# Editing a nanobody against a ligase D phosphoesterase domain

Our target was an Actinomycetota protein containing a DNA ligase D 3'-phosphoesterase domain, and the sequence we used may be just one domain of it. The site was a stretch of strands and adjoining loops, where acidic and basic side chains lay beside hydrophobic ones.

Target sequence: MPRYVIQLHQARSLHYDFRLEVDGVLRSWAVPKGPSEDPAEKRLAVQVPDHSLAHGDYEGPNVEIWDRGTYASLTDGSFAAALDNGHASFTLDGERLQGDWTLHRTSDGEKPQWLLIKKRA

Starting nanobody: QVQLQESGGGLVQPGGSLRLSCAASGLTYIPRFMSWYRQAPGKERELVATTGSSGGRAQYADSVKGRFTISRDNAKNTVSLQMNSLKPEDTAVYYCNLEVRISGRYKSYWGQGTQVTVSS

The two are predicted to dock like this:
């Protein structure tokens, strides 16, 4: 099962880094308010550069692992292609988060903006 | 079984200080995270400060960084929040939160909250 990790990160601002293992890297989003388990809440997720797999285990002075686990794609075909097309659904099975989730891109550009959404059970 | 008791809230003038404390009883694991949250009327509950068990630095919301200091005592299962240079915007109910990892899952414990009021 491919991994996911969520790291609580104190950079200039406090935020959550949401990372999915895809094709040997961690596809990554900064989520300022963190994920919400309320399906009515759509959380801003700003796409950031991919990170190495080893970074998903990193903890340091300004980074704590907030959640970790595995995920399974709910998309037909390639999950990487679904992400490249700006809409991907998946199931999380982690220490904190479970159930079905969606990442949906709402704008392109240098820092593409997405929404991270908990799907209704 | 696990009970969290907050103390130290109250009324204070702008620029003043308060120290919140939270003591846990019945807890058999060292919490992975000890945190303070706050909720003002009509707003979502927000993280104020958190401190983990991994040796990293405490982490703070942007609005309180430099003014508030969180500390934890693992032997006593106590977490405290020193709040300095208080502003009217800090008025809220403050909640203690402890999170323990049990069997690969987190269990979260919450206090009942303590009111902090900063009068202008």
């Amino acid at each position: 099962m491919p991994r996911y990790v969520i790291q609580l990160h104190q950079a200039r601002s406090l935020h959550y880094d949401f990372r999915l293992e895809v094709d040997g890297v961690l596809r990554s989003w900064a989520v300022p308010k963190g994920p919400s388990e309320d399906p009515a809440e759509k959380r801003l997720a700003v796409q950031v550069p991919d990170h190495s797999l080893a970074h998903g285990d990193y903890e340091g002075p300004n980074v704590e692992i907030w959640d970790r686990g595995t995920y399974a794609s709910l998309t037909d075909g390639s999950f990487a292609a679904a992400l490249d097309n700006g809409h991907a659904s998946f199931t999380l099975d982690g220490e904190r988060l479970q159930g079905d989730w969606t990442l949906h891109r709402t704008s392109d550009g240098e820092k593409p903006q997405w929404l991270l959404i908990k799907k209704r059970a | 079984q696990v009970q969290l008791q907050e103390s130290g809230g109250g009324l204070v003038q702008p620029g003043g200080s308060l120290r919140l404390s939270c003591a846990a009883s019945g807890l058999t694991y060292i919490p992975r995270f000890m945190s303070w949250y706050r909720q003002a009327p009509g707003k979502e509950r927000e993280l104020v400060a958190t401190t983990g068990s991994s040796g990293g630095r405490a982490q703070y919301a942007d609005s309180v960084k430099g003014r508030f200091t969180i500390s934890r005592d693992n032997a006593k299962n106590t977490v405290s929040l020193q709040m300095n240079s208080l502003k009217p915007e800090d008025t809220a109910v403050y909640y203690c939160n402890l999170e323990v990892r049990i069997s690969g899952r987190y269990k979260s414990y919450w206090g009942q909250g303590t009111q902090v009021t900063v009068s202008s």

Every structure and binding effect you will meet here was predicted by computation, and none was measured. Numbering runs sequentially along each chain, not by an antibody scheme.

In the starting model, the nanobody's CDR1 lay against the target's E64 and W66. CDR2 and nearby framework reached the target's L8, Q10, L14 and P61, while CDR3 met its D93 to Q98 segment. In each round, a script edited the best design so far, which I'll call the parent.

## Round 1: G104→A/R105→P

We began in CDR3. The binder's G104 only grazed the target's G94 and E95. Its neighbor R105 formed a salt bridge with the target's D93, hydrogen bonded to the G94 backbone and rested against Q98.

With G104→A/R105→P, predicted binding came out far weaker than for the parent, and no reliable pose emerged. Proline removed the charge and restricted the backbone, while alanine took away glycine's flexibility. Either could have hurt.

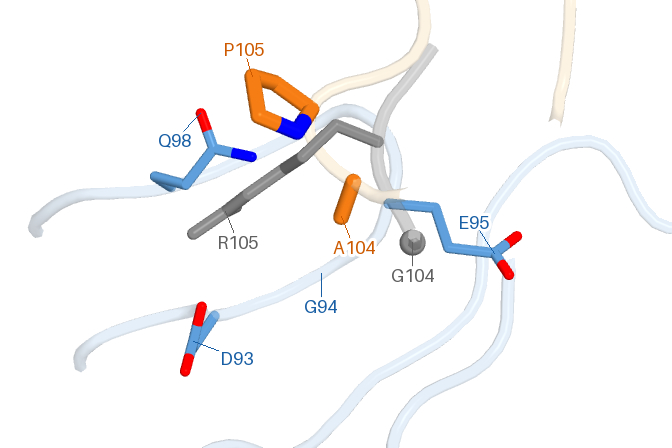
G104→A/R105→P laid onto the parent's pose, with old side chains in gray, new ones in orange and the target's D93, G94, E95 and Q98 in blue. Here and below, any dashes link polar atoms that lie close in one sampled model; the discussion ignores those that don't recur across predictions.

## Round 2: R105→A/Y106→W

This pair replaced the same arginine along with the binder's Y106, which lay against the target's E95 and R96 and shared a backbone hydrogen bond with E95.

The variant was a much weaker predicted hit than the parent, with no convincing placement on the target. Alanine could not bridge to D93, and tryptophan may have been too bulky, but we could not separate the two effects.

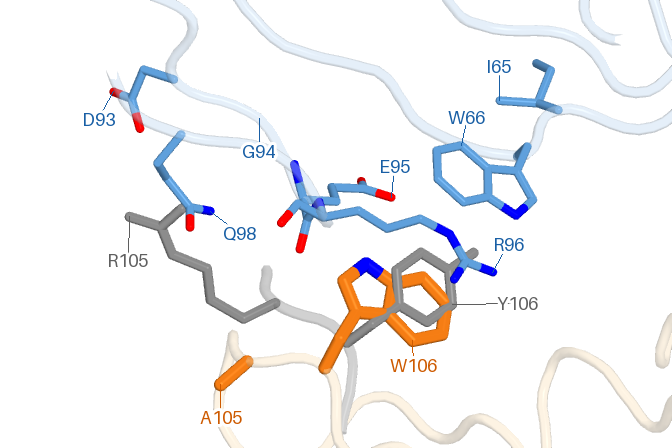
R105→A/Y106→W near the target's W66, D93, E95, R96 and Q98.

## Round 3: F33→P/G104→F

Here the edits fell in two loops. In CDR1, F33 packed against the target's E64 and W66, and in CDR3, G104 made its glancing contact with G94 and E95.

In this variant, modelled recognition of the target was far poorer, and the pose was uncertain. Losing one ring beside W66 and forcing another into a glycine's place were both plausible causes.

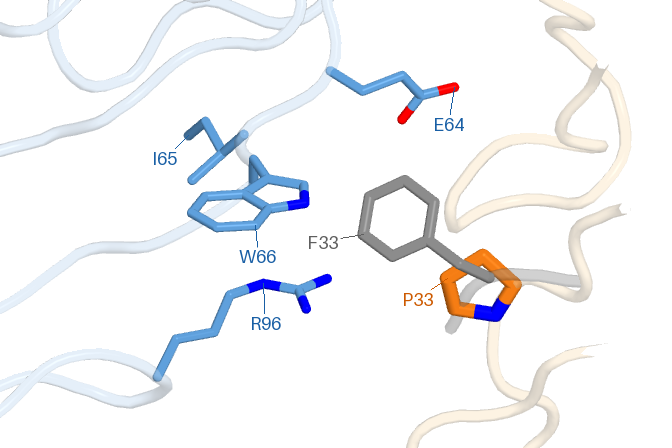
F33→P laid onto the parent's pose, with the target's E64, I65, W66 and R96.

## Round 4: Y106→R

Now the binder's Y106 changed alone, giving up the ring that lay along the target's E95 and R96.

All told, the Y106→R variant was predicted to bind much more weakly, and it found no dependable pose. Arginine could in principle have kept the backbone hydrogen bond, so I would suspect the side chain: it lacked the aromatic surface and brought positive charge close to the target's R96.

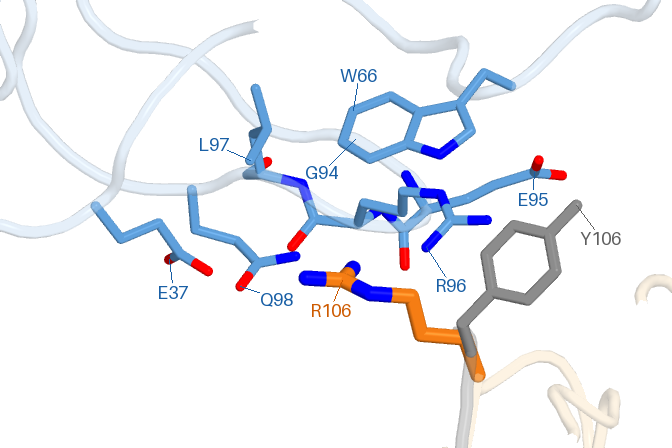
Y106→R laid onto the parent's pose, with the target's W66, E95 and R96 among the residues drawn.

## Round 5: R57→F

In CDR2, R57 leaned on the target's P61, and the two backbones shared a hydrogen bond.

We logged R57→F, and predicted affinity worsened sharply, leaving no trustworthy pose. Aromatic rings often sit well against proline, so the starting contacts did not explain this. Perhaps arginine's charge mattered near the target's acidic E59 and E64.

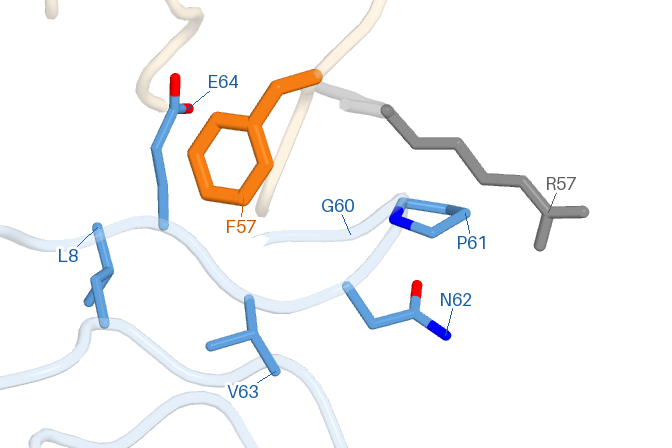
R57→F beside the target's G60, P61, N62 and E64.

## Round 6: R105→L

This time the binder's R105, with its contacts to the target's D93, G94 and Q98, was the only residue replaced.

With R105→L, computed binding came out far below the parent's, and the complex could not be placed with confidence. Leucine offered hydrocarbon surface but no charge or side-chain hydrogen bond donor, which suggested that the arginine's polar tip was doing important work.

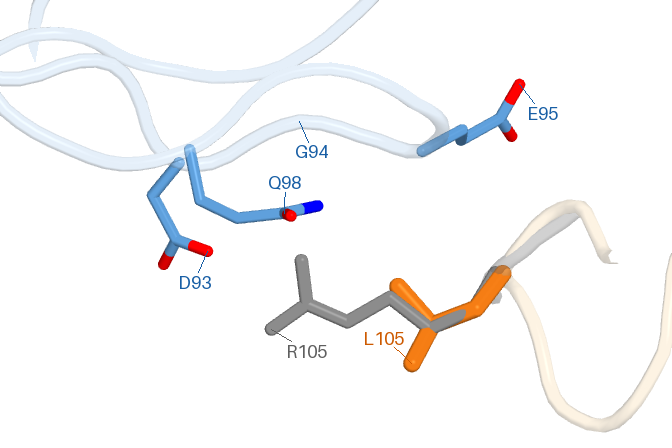
R105→L with the target's D93, G94, E95 and Q98.

## Round 7: F33→Q/S54→D

Both of these binder residues touched the target's E64. F33 packed against it and W66, while S54 in CDR2 hydrogen bonded to it.

The variant was a far weaker predicted hit, without a settled pose. Aspartate probably put a negative charge next to E64, and glutamine removed the aromatic ring, so either edit might have been responsible.

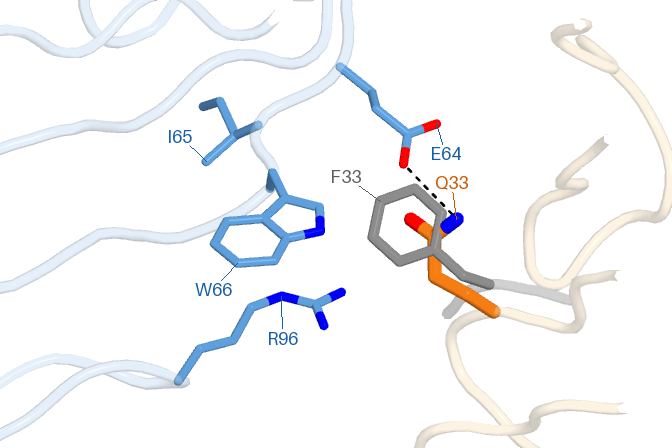
F33→Q near the target's E64, I65, W66 and R96.

## Round 8: R105→V

Here a short, branched side chain replaced the binder arginine that reached the target's D93, G94 and Q98.

In the R105→V variant, predicted recognition was much poorer, again with no reliable pose. Like leucine, valine could supply neither the salt bridge nor the side-chain hydrogen bond, which pointed to the same explanation.

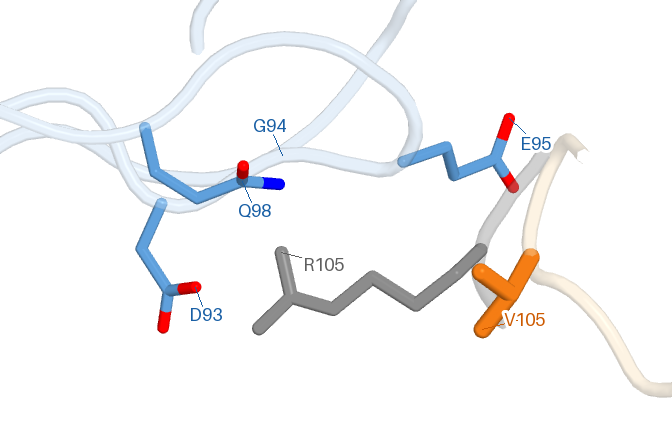
R105→V alongside the target's D93, G94, E95 and Q98.

## Round 9: Q59→F

Back in CDR2, the binder's Q59 sat against the target's L8, Q10 and L14.

All told, the Q59→F variant was predicted to bind more strongly, and it became the parent. Phenylalanine kept those contacts and also reached the target's N62, V63 and E64. The binder's K65 settled against Q10, although its R57 lost the backbone bond to P61. A patch lined by two leucines and a valine probably suited a hydrophobic side chain better than an amide.

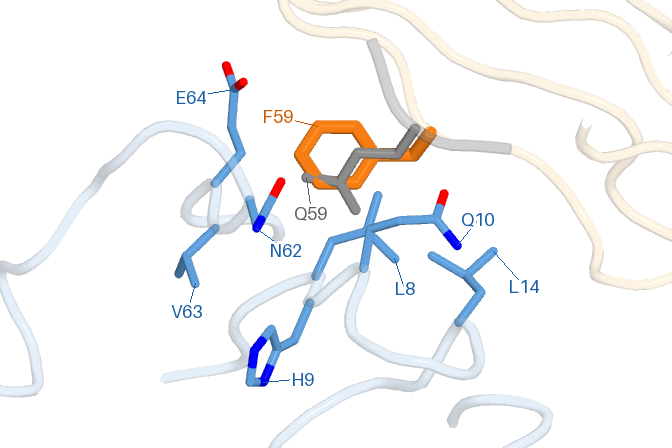
Q59→F among the target's L8, Q10, L14, N62, V63 and E64.

## Round 10: E99→L

With F59 in place, the next edit fell on E99 in CDR3, which formed a salt bridge with the target's R96.

We logged E99→L, and modelled affinity fell steeply, with no credible pose. The likely cost was leaving R96 facing a hydrocarbon where it had had an opposite charge.

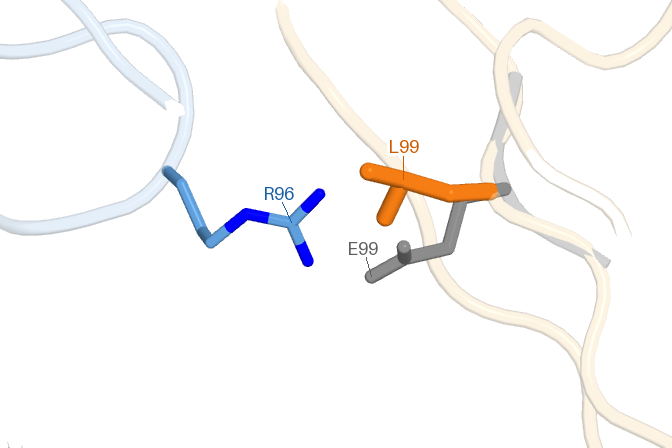
E99→L laid onto the parent's pose, beside the target's R96.

## Round 11: T50→I

The binder's T50, in CDR2, only brushed the target's L8.

With T50→I, predicted binding came out stronger than for the parent, and the edit was carried forward alongside F59. Isoleucine packed against L8, and the binder's K65 gained a hydrogen bond to the target's A11 backbone. Isoleucine is branched like threonine but larger and nonpolar, so it probably filled the space beside the leucine better.

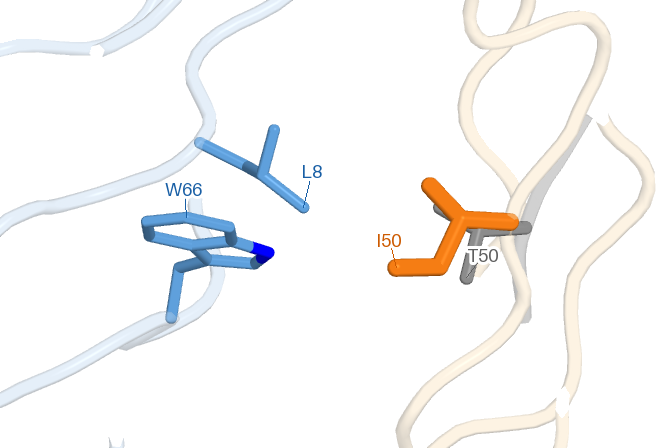
T50→I with the target's L8 and W66.

## Round 12: F59→M/E99→D

The binder's F59 covered the target's L8, Q10, L14 and N62 through E64, while its E99 paired with R96.

This variant was a stronger predicted hit and became the parent, now carrying I50, M59 and D99. Methionine kept all of the ring's contacts except E64. Aspartate preserved the salt bridge and also packed against R96.

Elsewhere, the binder's L47 met the target's L14, and its S54 and R57 regained their hydrogen bonds to E64 and P61. In exchange, R32 lost a hydrogen bond to the target's I65 backbone, and R57 gave up links it had formed to the target's E59 and G60. A flexible hydrophobe and a shorter acid may have let the surfaces settle together, but neither edit could be credited alone.

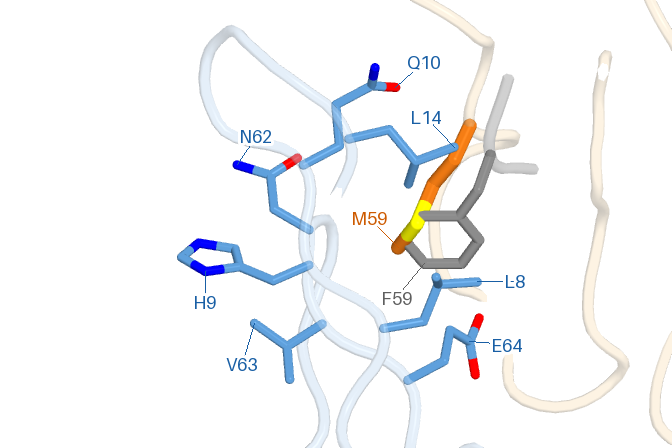
F59→M among the target's L8, Q10, L14, N62, V63 and E64.

## Round 13: F33→Y

This edit added a single hydroxyl to the binder ring that lay against the target's E64 and W66.

In the F33→Y variant, computed recognition was far poorer. Tyrosine hydrogen bonded to the target's E64 and I65 backbone, but the W66 packing disappeared. The binder's M59 picked up E64, while its S54, R57 and D62 lost their hydrogen bonds to the target's E64, P61 and S13. Satisfying the hydroxyl may have shifted the ring and its surroundings, so new hydrogen bonds did not guarantee a gain.

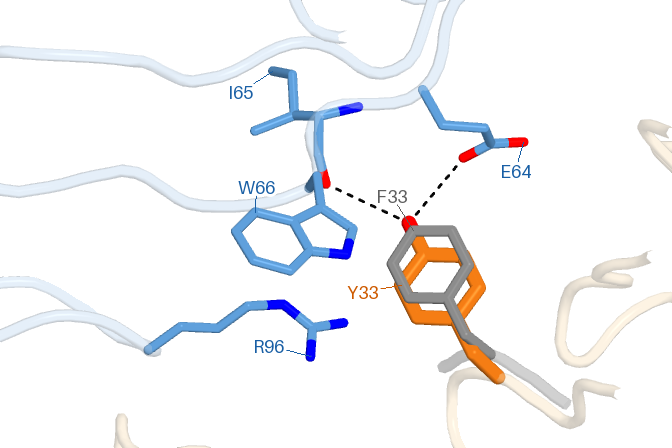
F33→Y with the target's E64, I65, W66 and R96.

## Round 14: R32→E/R105→S

Two binder arginines changed together. R32 in CDR1 formed salt bridges with the target's E59 and E64, and R105 held D93, G94 and Q98.

All told, the variant was expected to bind far more weakly. E32 made no lasting contact, and S105 merely skimmed the target's E95. The binder's F33 also came away from W66, and its D62 lost the bond to S13. Removing positive charge from two acidic patches was the likely cause, though each edit's share was unknown.

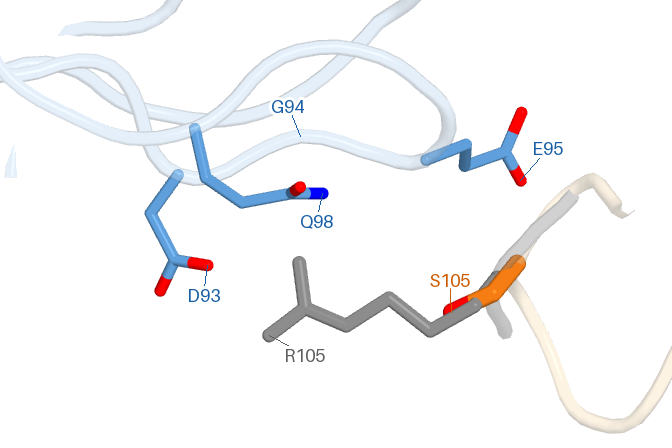
R105→S near the target's D93, G94, E95 and Q98.

## Round 15: G56→F/R101→E

The binder's G56, in CDR2, lightly touched the target's G60, P61 and E64. R101 in CDR3 had mixed surroundings, bridging to the target's E95 while lying near its positively charged R68.

We logged G56→F/R101→E, and predicted affinity worsened, though less severely than in the other losses. F56 only grazed P61, and E101 traded the salt bridge for a like-charge encounter with E95. The binder's S54, R57 and D62 lost their hydrogen bonds too. Relief from R68 may not have repaid the cost at E95, but the added ring could also have disturbed CDR2.

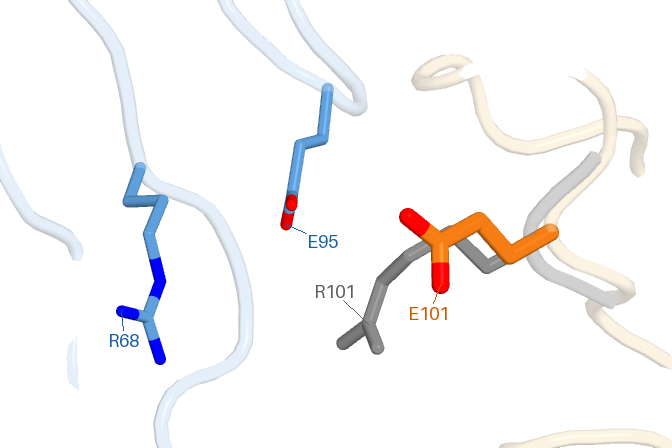
R101→E with the target's R68 and E95.

## Round 16: F33→L

Here leucine replaced the binder's ring against the target's E64 and W66, keeping the position nonpolar.

With F33→L, modelled binding came out far weaker than for the parent. Leucine retained E64 but lost W66. The binder's L47 and M59 gained contacts with L8 and E64, respectively, while the same three hydrogen bonds vanished. Hydrophobicity alone was apparently not enough, and the ring's reach and flat shape probably mattered.

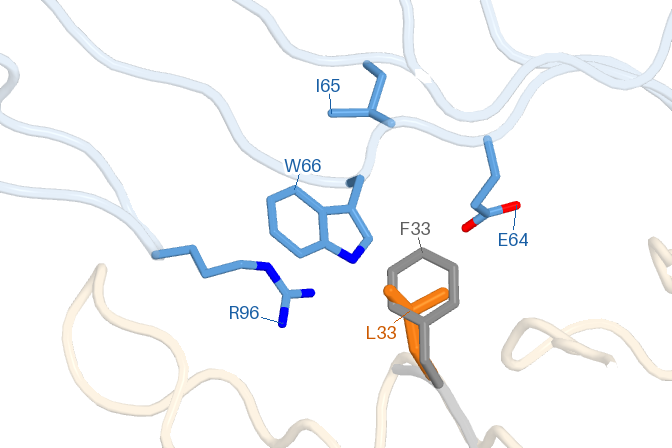
F33→L beside the target's E64, I65, W66 and R96.

## Round 17: I50→E

We returned to the binder's I50, which packed against the target's L8.

The I50→E variant was a much weaker predicted hit, and no convincing pose remained. Glutamate probably placed a charge against a hydrophobic surface, with the target's acidic E64 nearby. That reading fit the earlier preference for isoleucine over threonine.

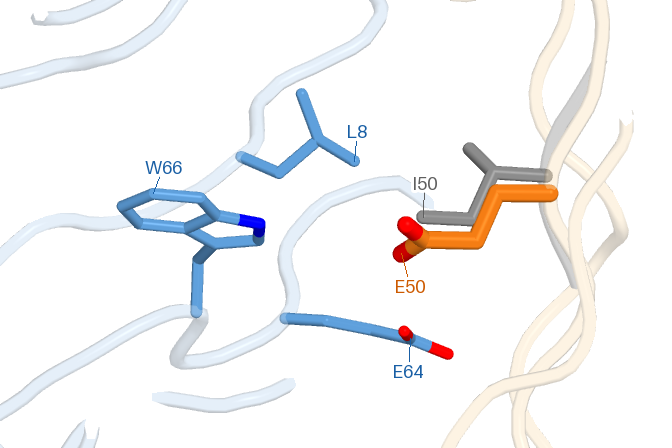
I50→E with the target's L8, E64 and W66.

## Round 18: F33→M/R105→Y

These edits replaced the binder's F33, against the target's E64 and W66, and its R105, against D93, G94 and Q98.

In this variant, predicted recognition was far poorer. Methionine kept both of the ring's contacts, but tyrosine only brushed the target's D93, G94, E95 and Q98. The binder's L47 gained L8, and its D62 lost the bond to S13. The missing salt bridge was a natural suspect, given the earlier single edits at 105, although methionine was never tested alone.

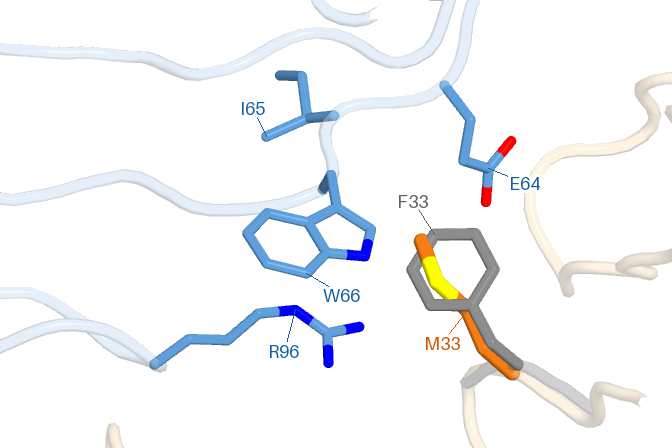
F33→M with the target's E64, I65, W66 and R96.

## The resulting design

The best design overall was the one from round 12, differing from the start by T50→I/Q59→M/E99→D. It was predicted to bind far better than the starting nanobody, and its interface was modelled with confidence.

Final nanobody: QVQLQESGGGLVQPGGSLRLSCAASGLTYIPRFMSWYRQAPGKERELVAITGSSGGRAMYADSVKGRFTISRDNAKNTVSLQMNSLKPEDTAVYYCNLDVRISGRYKSYWGQGTQVTVSS

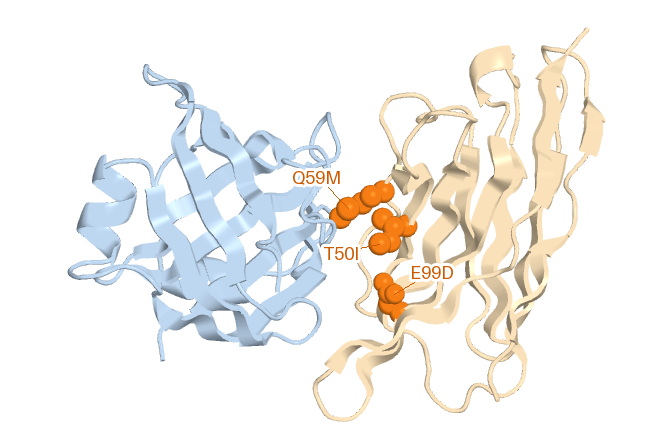
The whole final complex, with the target in pale blue, the binder in pale orange and the side chains that differ from the start as orange spheres.

## What this target wants from a binder

The predictions favored nonpolar side chains facing the target's L8 and L14: isoleucine at binder position 50, and methionine or phenylalanine at 59. They also favored keeping phenylalanine at 33, against the target's E64 and W66, where even tyrosine and leucine fared badly.

Around that packing, they favored matched charges. Single edits supported arginine at binder position 105 for the target's D93, and an acid at 99 for its R96. They also supported keeping the binder's Y106 against E95 and R96, and its R57 by P61. The binder's R32, S54 and R101 made complementary contacts with target glutamates, but they were changed only in pairs, as were its G56 and G104, so their individual importance remained uncertain.

The predictions argued against putting a charge beside the target's L8, removing the partners of its D93 or R96, or giving up the packing on W66 for extra hydrogen bonds. More tentatively, they also disfavored acidic binder residues facing the target's E59, E64 or E95.